Biochemist: Which surface of the target, a DUF2087 domain-containing protein, does this nanobody cover?

The target sequence is: MTIDRFFKEGKLLTIPRKTKDKELIFDYLSTQFSEEKSYTEKEVNEILKAFYPDYAILRRFLVDHHYLIRDAYGKSYQKNTEKISK

The starting nanobody is: EVQLVESGGGLVKPGGSLRLSCAASGFDFSDYPMAWFRQAPGKEREFVSAINVISFPHYVDSVKGRFTISRDNAKNSLYLQMNSLRAEDTAVYYCAASLEFSERPGKYLYWGQGTLVTVSS

This is the structural model for those sequences.
């Protein structure tokens, strides 16, 4: 996979600084979420923690870059189907 | 060459259990989300369950609490433990691999030949 250089043993080594590299990483991470499931924050953290120790920063990036949609109360997350359909 | 080979199907009475296995080869199994789909006669192939690369599962509502998906990356194997089986679970069950954790059959790149599960009195 084109992103293999950013991973070691299934773990993300670092969050790259270049926007294009960030997009590759976030695209990949989004593939680990189903578009037809709503997630609690605990479930989002469970998935992201498997890839990177600072999973809260990954969660923030995924929401900020519109890969995940968080409800107004922060209680549930859903994959953004508009982002992945491109 | 990629191969997915299902086994463990059979005839079982309602309320019974079966465990399906899918042996994978020809690709880096641990890098792929995996799924089970099923197809009953005269119906479209439908989603049953999927599991992402970190073993996080997702199920269609009708099987929640009865079916358990799991994977063993060391053995390149996918499993479906099916409990409390019902007549409506009768179908050919397919193992599938994708680059995406998804319920959509169109996202799946590789498919097995299927294993038949019949739930009948």
């Amino acid at each position: 996979m084109t992103i293999d250089r950013f991973f070691k043993e299934g773990k993300l080594l670092t969050i790259p600084r270049k926007t294009k590299d960030k997009e590759l990483i976030f695209d990949y991470l989004s593939t680990q979420f189903s578009e037809e499931k709503s997630y609690t924050e605990k479930e989002v953290n469970e998935i992201l923690k498997a890839f990177y120790p600072d999973y809260a920063i990954l969660r923030r990036f995924l929401v900020d870059h519109h890969y995940l949609i968080r409800d107004a109360y922060g209680k549930s997350y859903q994959k953004n189907t508009e982002k992945i359909s491109k | 060459e990629v191969q997915l080979v299902e086994s463990g199907g059979g005839l079982v009475k309602p309320g019974g259990s079966l465990r399906l296995s899918c042996a994978a080869s020809g690709f880096d199994f641990s890098d792929y989300p995996m799924a089970w789909f099923r197809q009953a006669p005269g119906k479209e192939r439908e989603f049953v369950s999927a599991i992402n690369v970190i073993s996080f599962p997702h199920y269609v509502d009708s099987v929640k609490g009865r079916f358990t998906i799991s994977r063993d990356n060391a053995k390149n194997s996918l499993y479906l433990q099916m409990n409390s089986l019902r007549a409506e679970d009768t179908a050919v069950y397919y193992c599938a691999a994708s680059l995406e954790f998804s319920e959509r059959p169109g996202k799946y790149l590789y498919w097995g030949q299927g294993t038949l599960v019949t739930v009948s009195s």

Structural biologist: It covers two helical stretches and the loop between them. The binder's CDR2 lies against target Q32 and a patch running from K37 to F51, while its CDR3 follows target T31 through E36. Numbering is sequential along each chain, with no antibody scheme. The complexes are computer models, and every binding outcome is predicted from them rather than measured.

Biochemist: What happens in the first round, with the binder mutation I54P?

Structural biologist: I54, in CDR2, rests against target I47, A50 and F51. Proline is predicted to impair binding severely. No reliable pose emerges, but proline probably constrains the loop and covers this hydrophobic patch poorly.

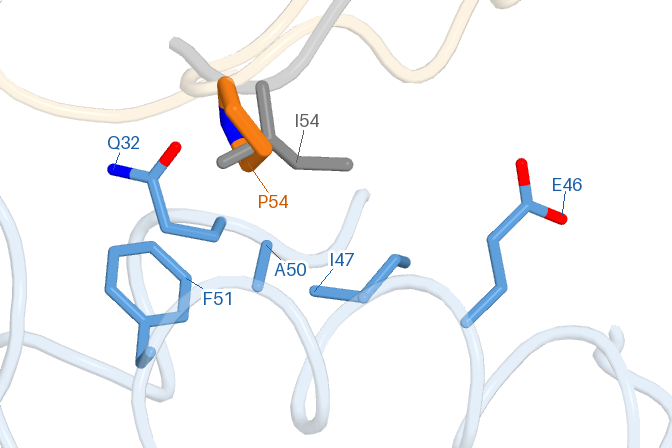
I54P overlaid on the earlier pose, with the old side chain gray, the new one orange, and target residues including I47, A50 and F51 blue. The close-ups each come from a single predicted structure, whose polar contacts are dashed; the text goes by what most predictions agree on, which may be fewer bonds.

Biochemist: And F56V, in the same loop?

Structural biologist: F56 lies across target K37, Y39, E43, E46 and I47. The variant is far less likely to bind, by the model. Its placement is uncertain; valine is presumably too small to span that surface.

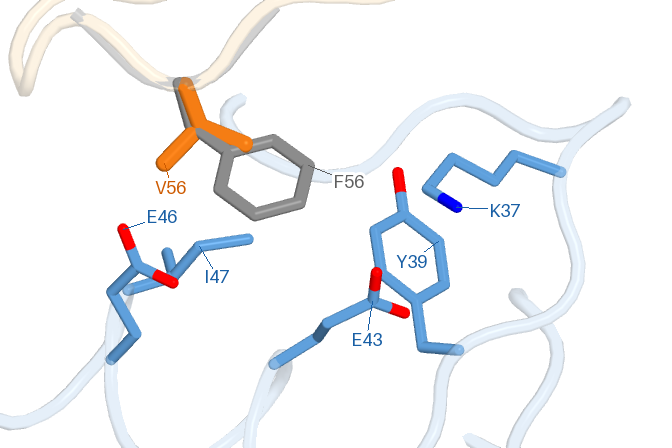
F56V overlaid on the earlier pose, near target K37, Y39 and I47.

Biochemist: What about P33N together with R104N?

Structural biologist: P33, in CDR1, grazes target Q32, and R104, in CDR3, forms a salt bridge with target E35. The pair is predicted to be very damaging and gives no dependable pose. Losing the positive charge may matter, but this round cannot separate the mutations.

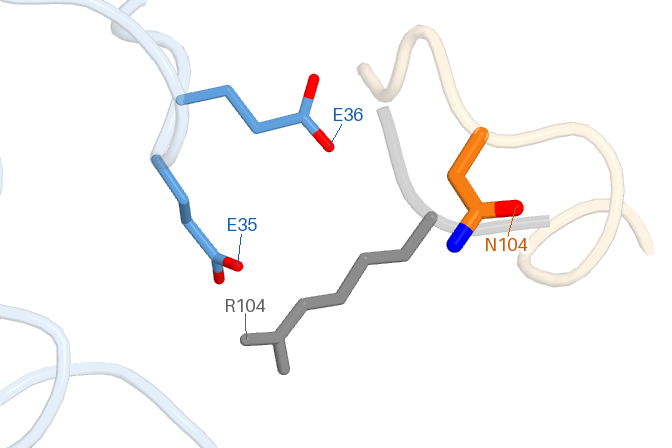
R104N beside target E35 and E36.

Biochemist: How does F101Y fare?

Structural biologist: F101 makes a backbone-to-backbone hydrogen bond with target T31 and nestles against Q32, F33 and S34. Tyrosine is predicted to impair binding greatly. The new contacts are unclear, though the added hydroxyl may lack room or a partner.

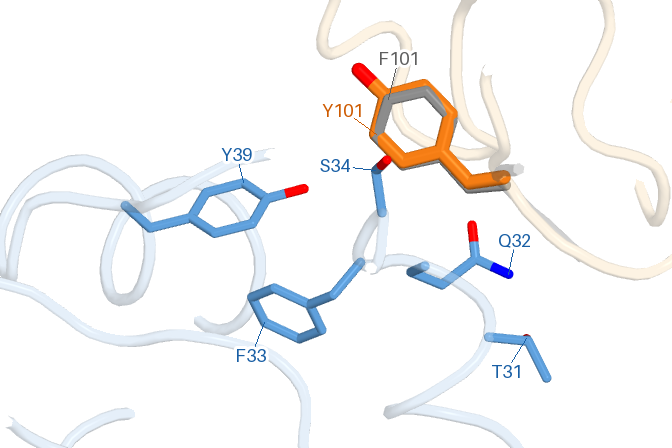
F101Y with target T31, Q32, F33 and S34.

Biochemist: And V53S?

Structural biologist: V53 touches target Q32 and hydrogen-bonds to it through its backbone. Serine is predicted to be damaging, though less so than the preceding mutations. There is no trustworthy pose, but serine could keep a backbone bond, so lost nonpolar contact is the likelier cause.

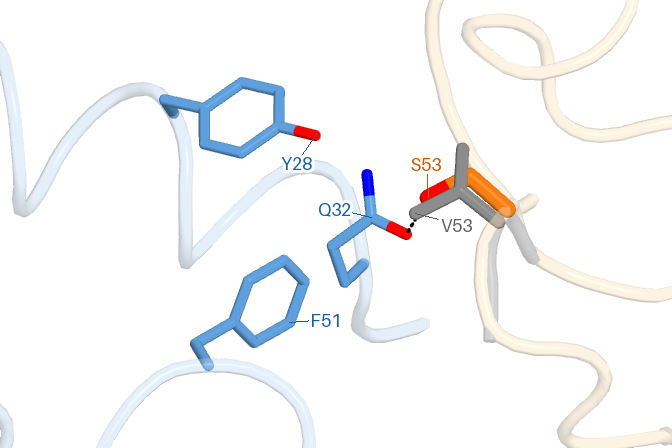
V53S near target Y28, Q32 and F51.

Biochemist: What do P33T and F56L do together?

Structural biologist: They replace the proline that skims target Q32 and the ring that lies by target Y39 and I47. By the model, this variant is much less likely to bind. It has no clear placement, and either mutation could be responsible.

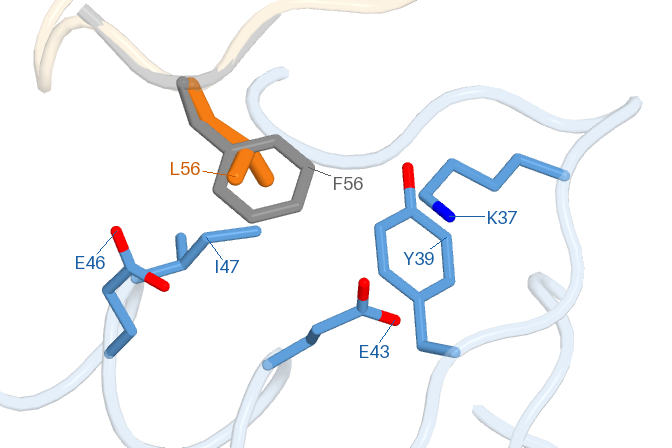
F56L overlaid on the earlier pose, beside target Y39, E43 and I47.

Biochemist: And P33T alone?

Structural biologist: P33 has only that light contact with target Q32. Threonine is predicted to be very damaging by itself, which leaves the effect of F56L unknown. The contacts don't explain it; perhaps proline's rigidity helps shape CDR1.

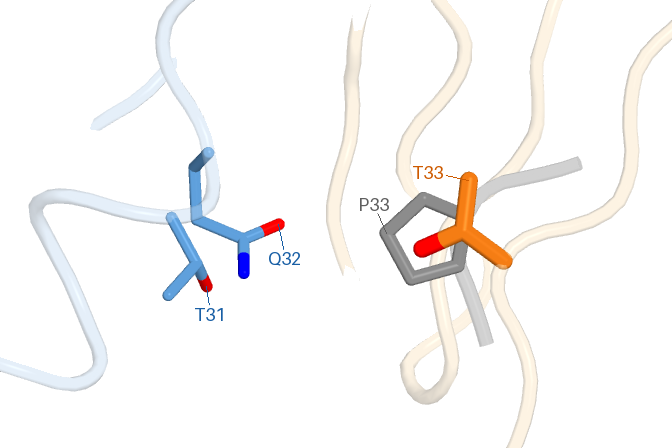
P33T beside target T31 and Q32.

Biochemist: What about N52V?

Structural biologist: N52, in CDR2, hydrogen-bonds to the backbone of target Q32. Valine is predicted to impair binding sharply. The pose is unresolved, but valine's side chain cannot make that bond, which plausibly explains the loss.

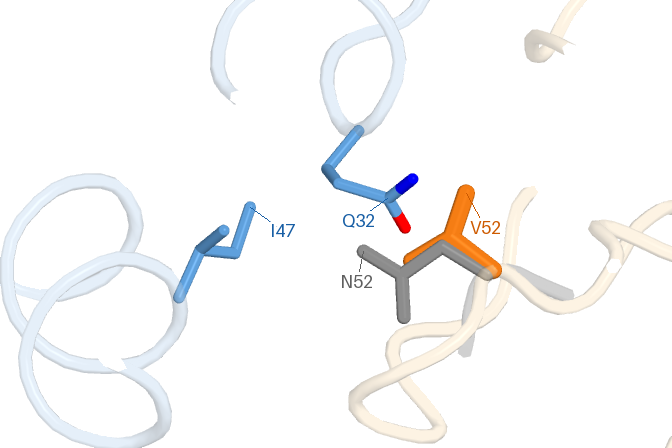
N52V overlaid on the earlier pose, with target Q32 and I47.

Biochemist: Back in CDR3, what does F101S do?

Structural biologist: F101 sits along target T31 to S34. With serine, the model makes binding far less likely and settles on no pose. Removing the ring probably strips away most of that packing.

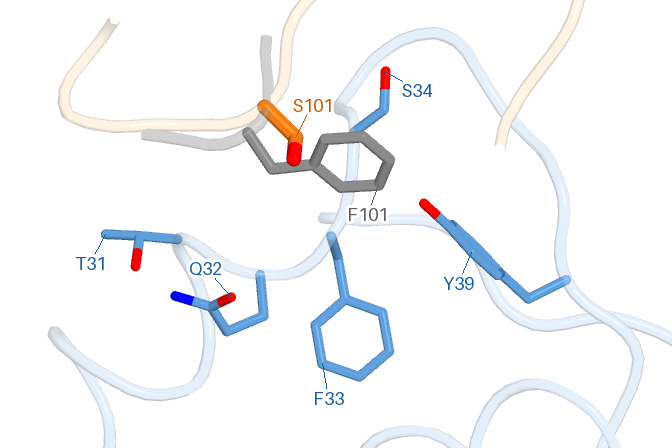
F101S with target T31 through S34 and Y39.

Biochemist: And P33D?

Structural biologist: This again replaces the proline at the edge of target Q32. Aspartate is predicted to be highly damaging. Without a dependable pose, I can only suggest that it gives up rigidity and adds a poorly accommodated charge.

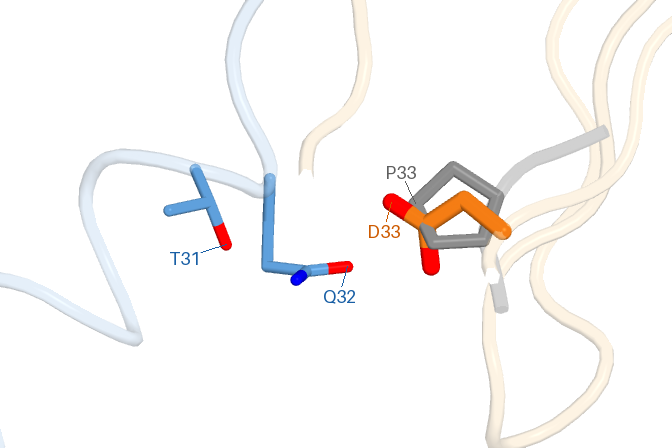
P33D near target T31 and Q32.

Biochemist: How about I54M?

Structural biologist: I54 meets the target's I47, A50 and F51. Methionine is predicted to impair binding heavily. Its contacts are uncertain, but hydrophobicity alone seems insufficient: a long, flexible chain may fit worse than a branched one.

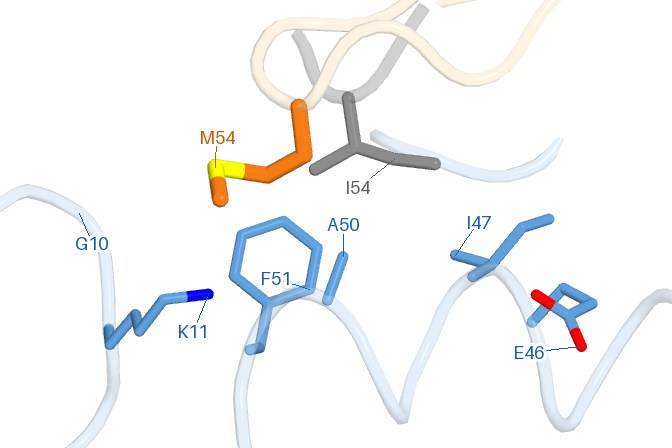
I54M among target I47, A50 and F51.

Biochemist: And I54R with E100D?

Structural biologist: I54 covers that same patch, and E100 leans on target T31. The combination is predicted to be very damaging, with no credible pose. Arginine may put charge against a greasy surface, and aspartate may fall short of T31, but neither is isolated. The start remains the best design so far.

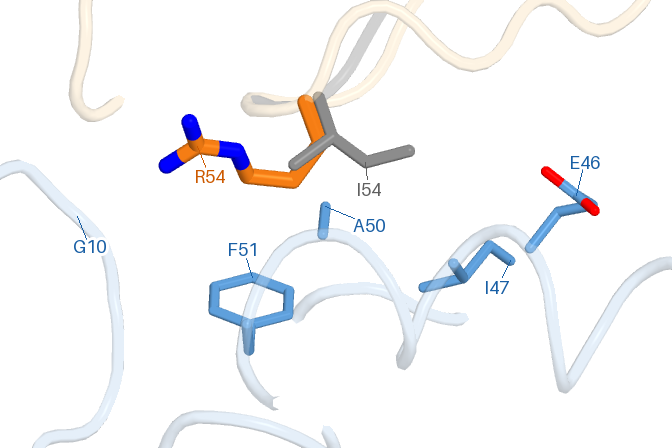
I54R near target E46, I47, A50 and F51.

Biochemist: What does P33N do on its own?

Structural biologist: Proline brushes target Q32 and has no hydrogen-bond donor. Asparagine is predicted to improve binding, and this becomes the best design so far. N33 hydrogen-bonds to Q32, and the backbone of binder E103 gains a bond to target E36. The neutral amide may offer a reach and donor group that threonine and aspartate cannot match. This also points to R104N as the harmful half of the earlier pair.

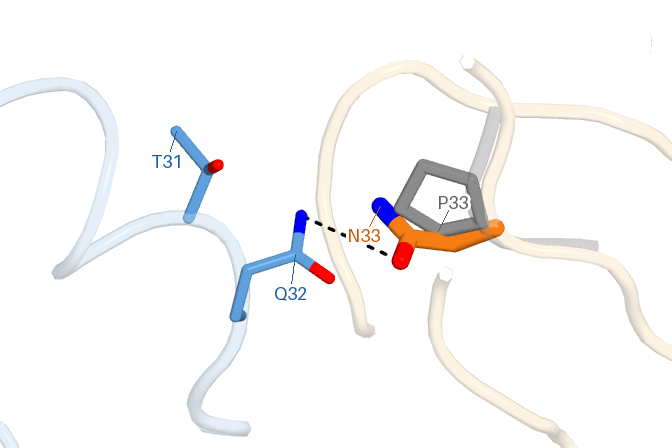
P33N beside target T31 and Q32.

Biochemist: With N33 carried forward, how does I54M fare?

Structural biologist: I54 still contacts target I47, A50 and F51. The methionine variant is again far less likely to bind, by the model, and cannot be placed reliably. That suggests a local mismatch in shape which N33 cannot offset.

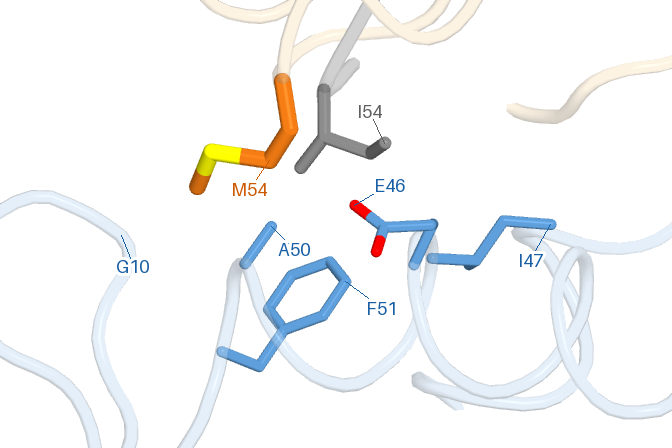
I54M with target E46, I47, A50 and F51.

Biochemist: What about L99T plus S102T?

Structural biologist: In CDR3, L99 lightly touches target T31 and Q32, and S102 just reaches target S34 and E36. The pair is predicted to be advantageous, and both are kept. T102 hydrogen-bonds to E36, T99 only grazes T31, and binder N33 gains a bond to the T31 backbone. These bonds may explain the gain, though neither mutation can be credited alone.

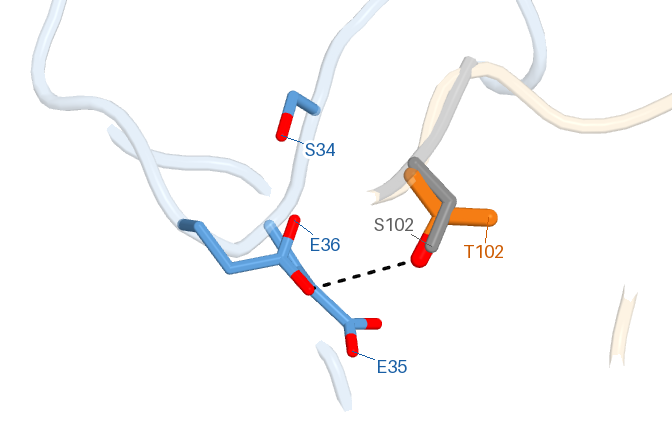
S102T beside target S34, E35 and E36.

Biochemist: And I54V on that design?

Structural biologist: Isoleucine sits against target I47, A50 and F51. Valine is predicted to improve binding and joins the best design so far. It touches the same residues, while binder N33 loses its bond to the target T31 backbone, so the contacts don't account for the gain. Possibly valine keeps the branching next to the backbone while fitting more easily.

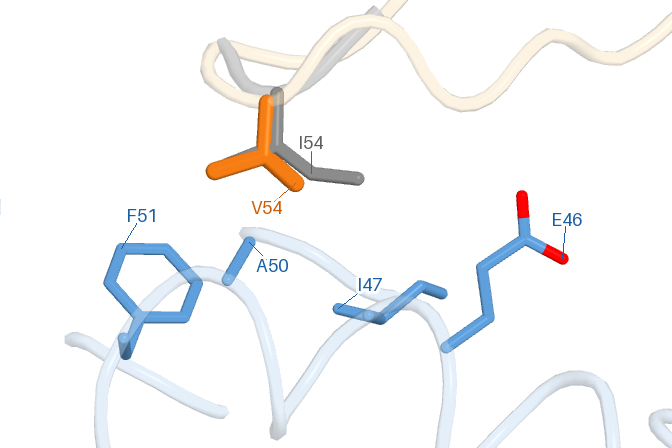
I54V among target I47, A50 and F51.

Biochemist: What happens with F56S?

Structural biologist: F56 still spans target K37, Y39, E43, E46 and I47. Serine is predicted to impair binding and is not kept. It touches only I47. Binder N33 regains its bond to the target T31 backbone, and the backbone of binder P57 bonds to target K37, but these apparently cannot replace the ring's broad contact.

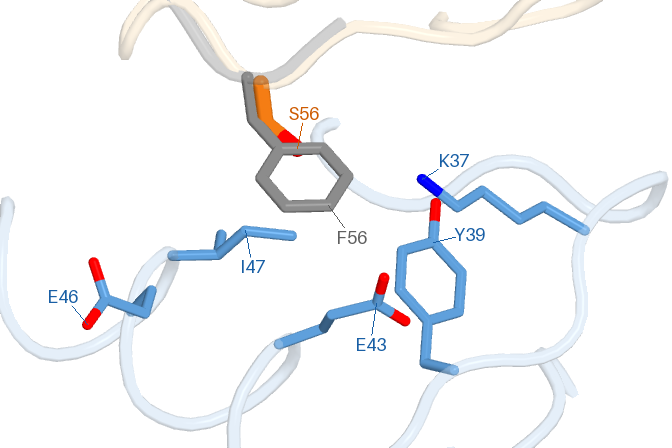
F56S with target K37, Y39, E43, E46 and I47.

Biochemist: Which design is best overall?

Structural biologist: The one carrying P33N, I54V, L99T and S102T. By the model, it is far more likely to bind than the start, and its interface is confidently predicted.

Its sequence is: EVQLVESGGGLVKPGGSLRLSCAASGFDFSDYNMAWFRQAPGKEREFVSAINVVSFPHYVDSVKGRFTISRDNAKNSLYLQMNSLRAEDTAVYYCAASTEFTERPGKYLYWGQGTLVTVSS

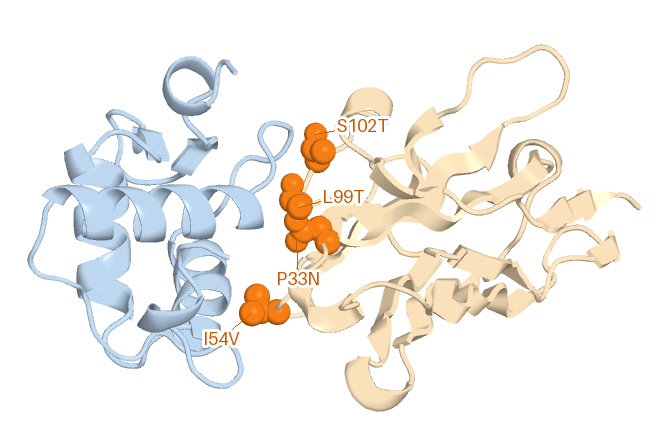
The whole final complex, with the target pale blue, the binder pale orange, and the side chains that differ from the start as orange spheres.

Biochemist: So what does this target want from a binder?

Structural biologist: The predictions favor phenylalanine at binder position 56, across target Y39 and its neighbors, and at 101, along target T31 to S34. They favor valine at 53 and a compact, branched hydrophobic residue at 54, preferably valine, facing target I47, A50 and F51.

Around that packing, they favor asparagines at binder positions 33 and 52 to hydrogen-bond with target Q32, and arginine at 104 to pair with target E35. Threonines at 99 and 102 are favored as a pair, with the latter bonding to target E36.

They argue against proline or long side chains at 54, small replacements for either ring, tyrosine at 101, serine at 53, threonine or aspartate at 33, and giving up the amide at 52 or the charge at 104.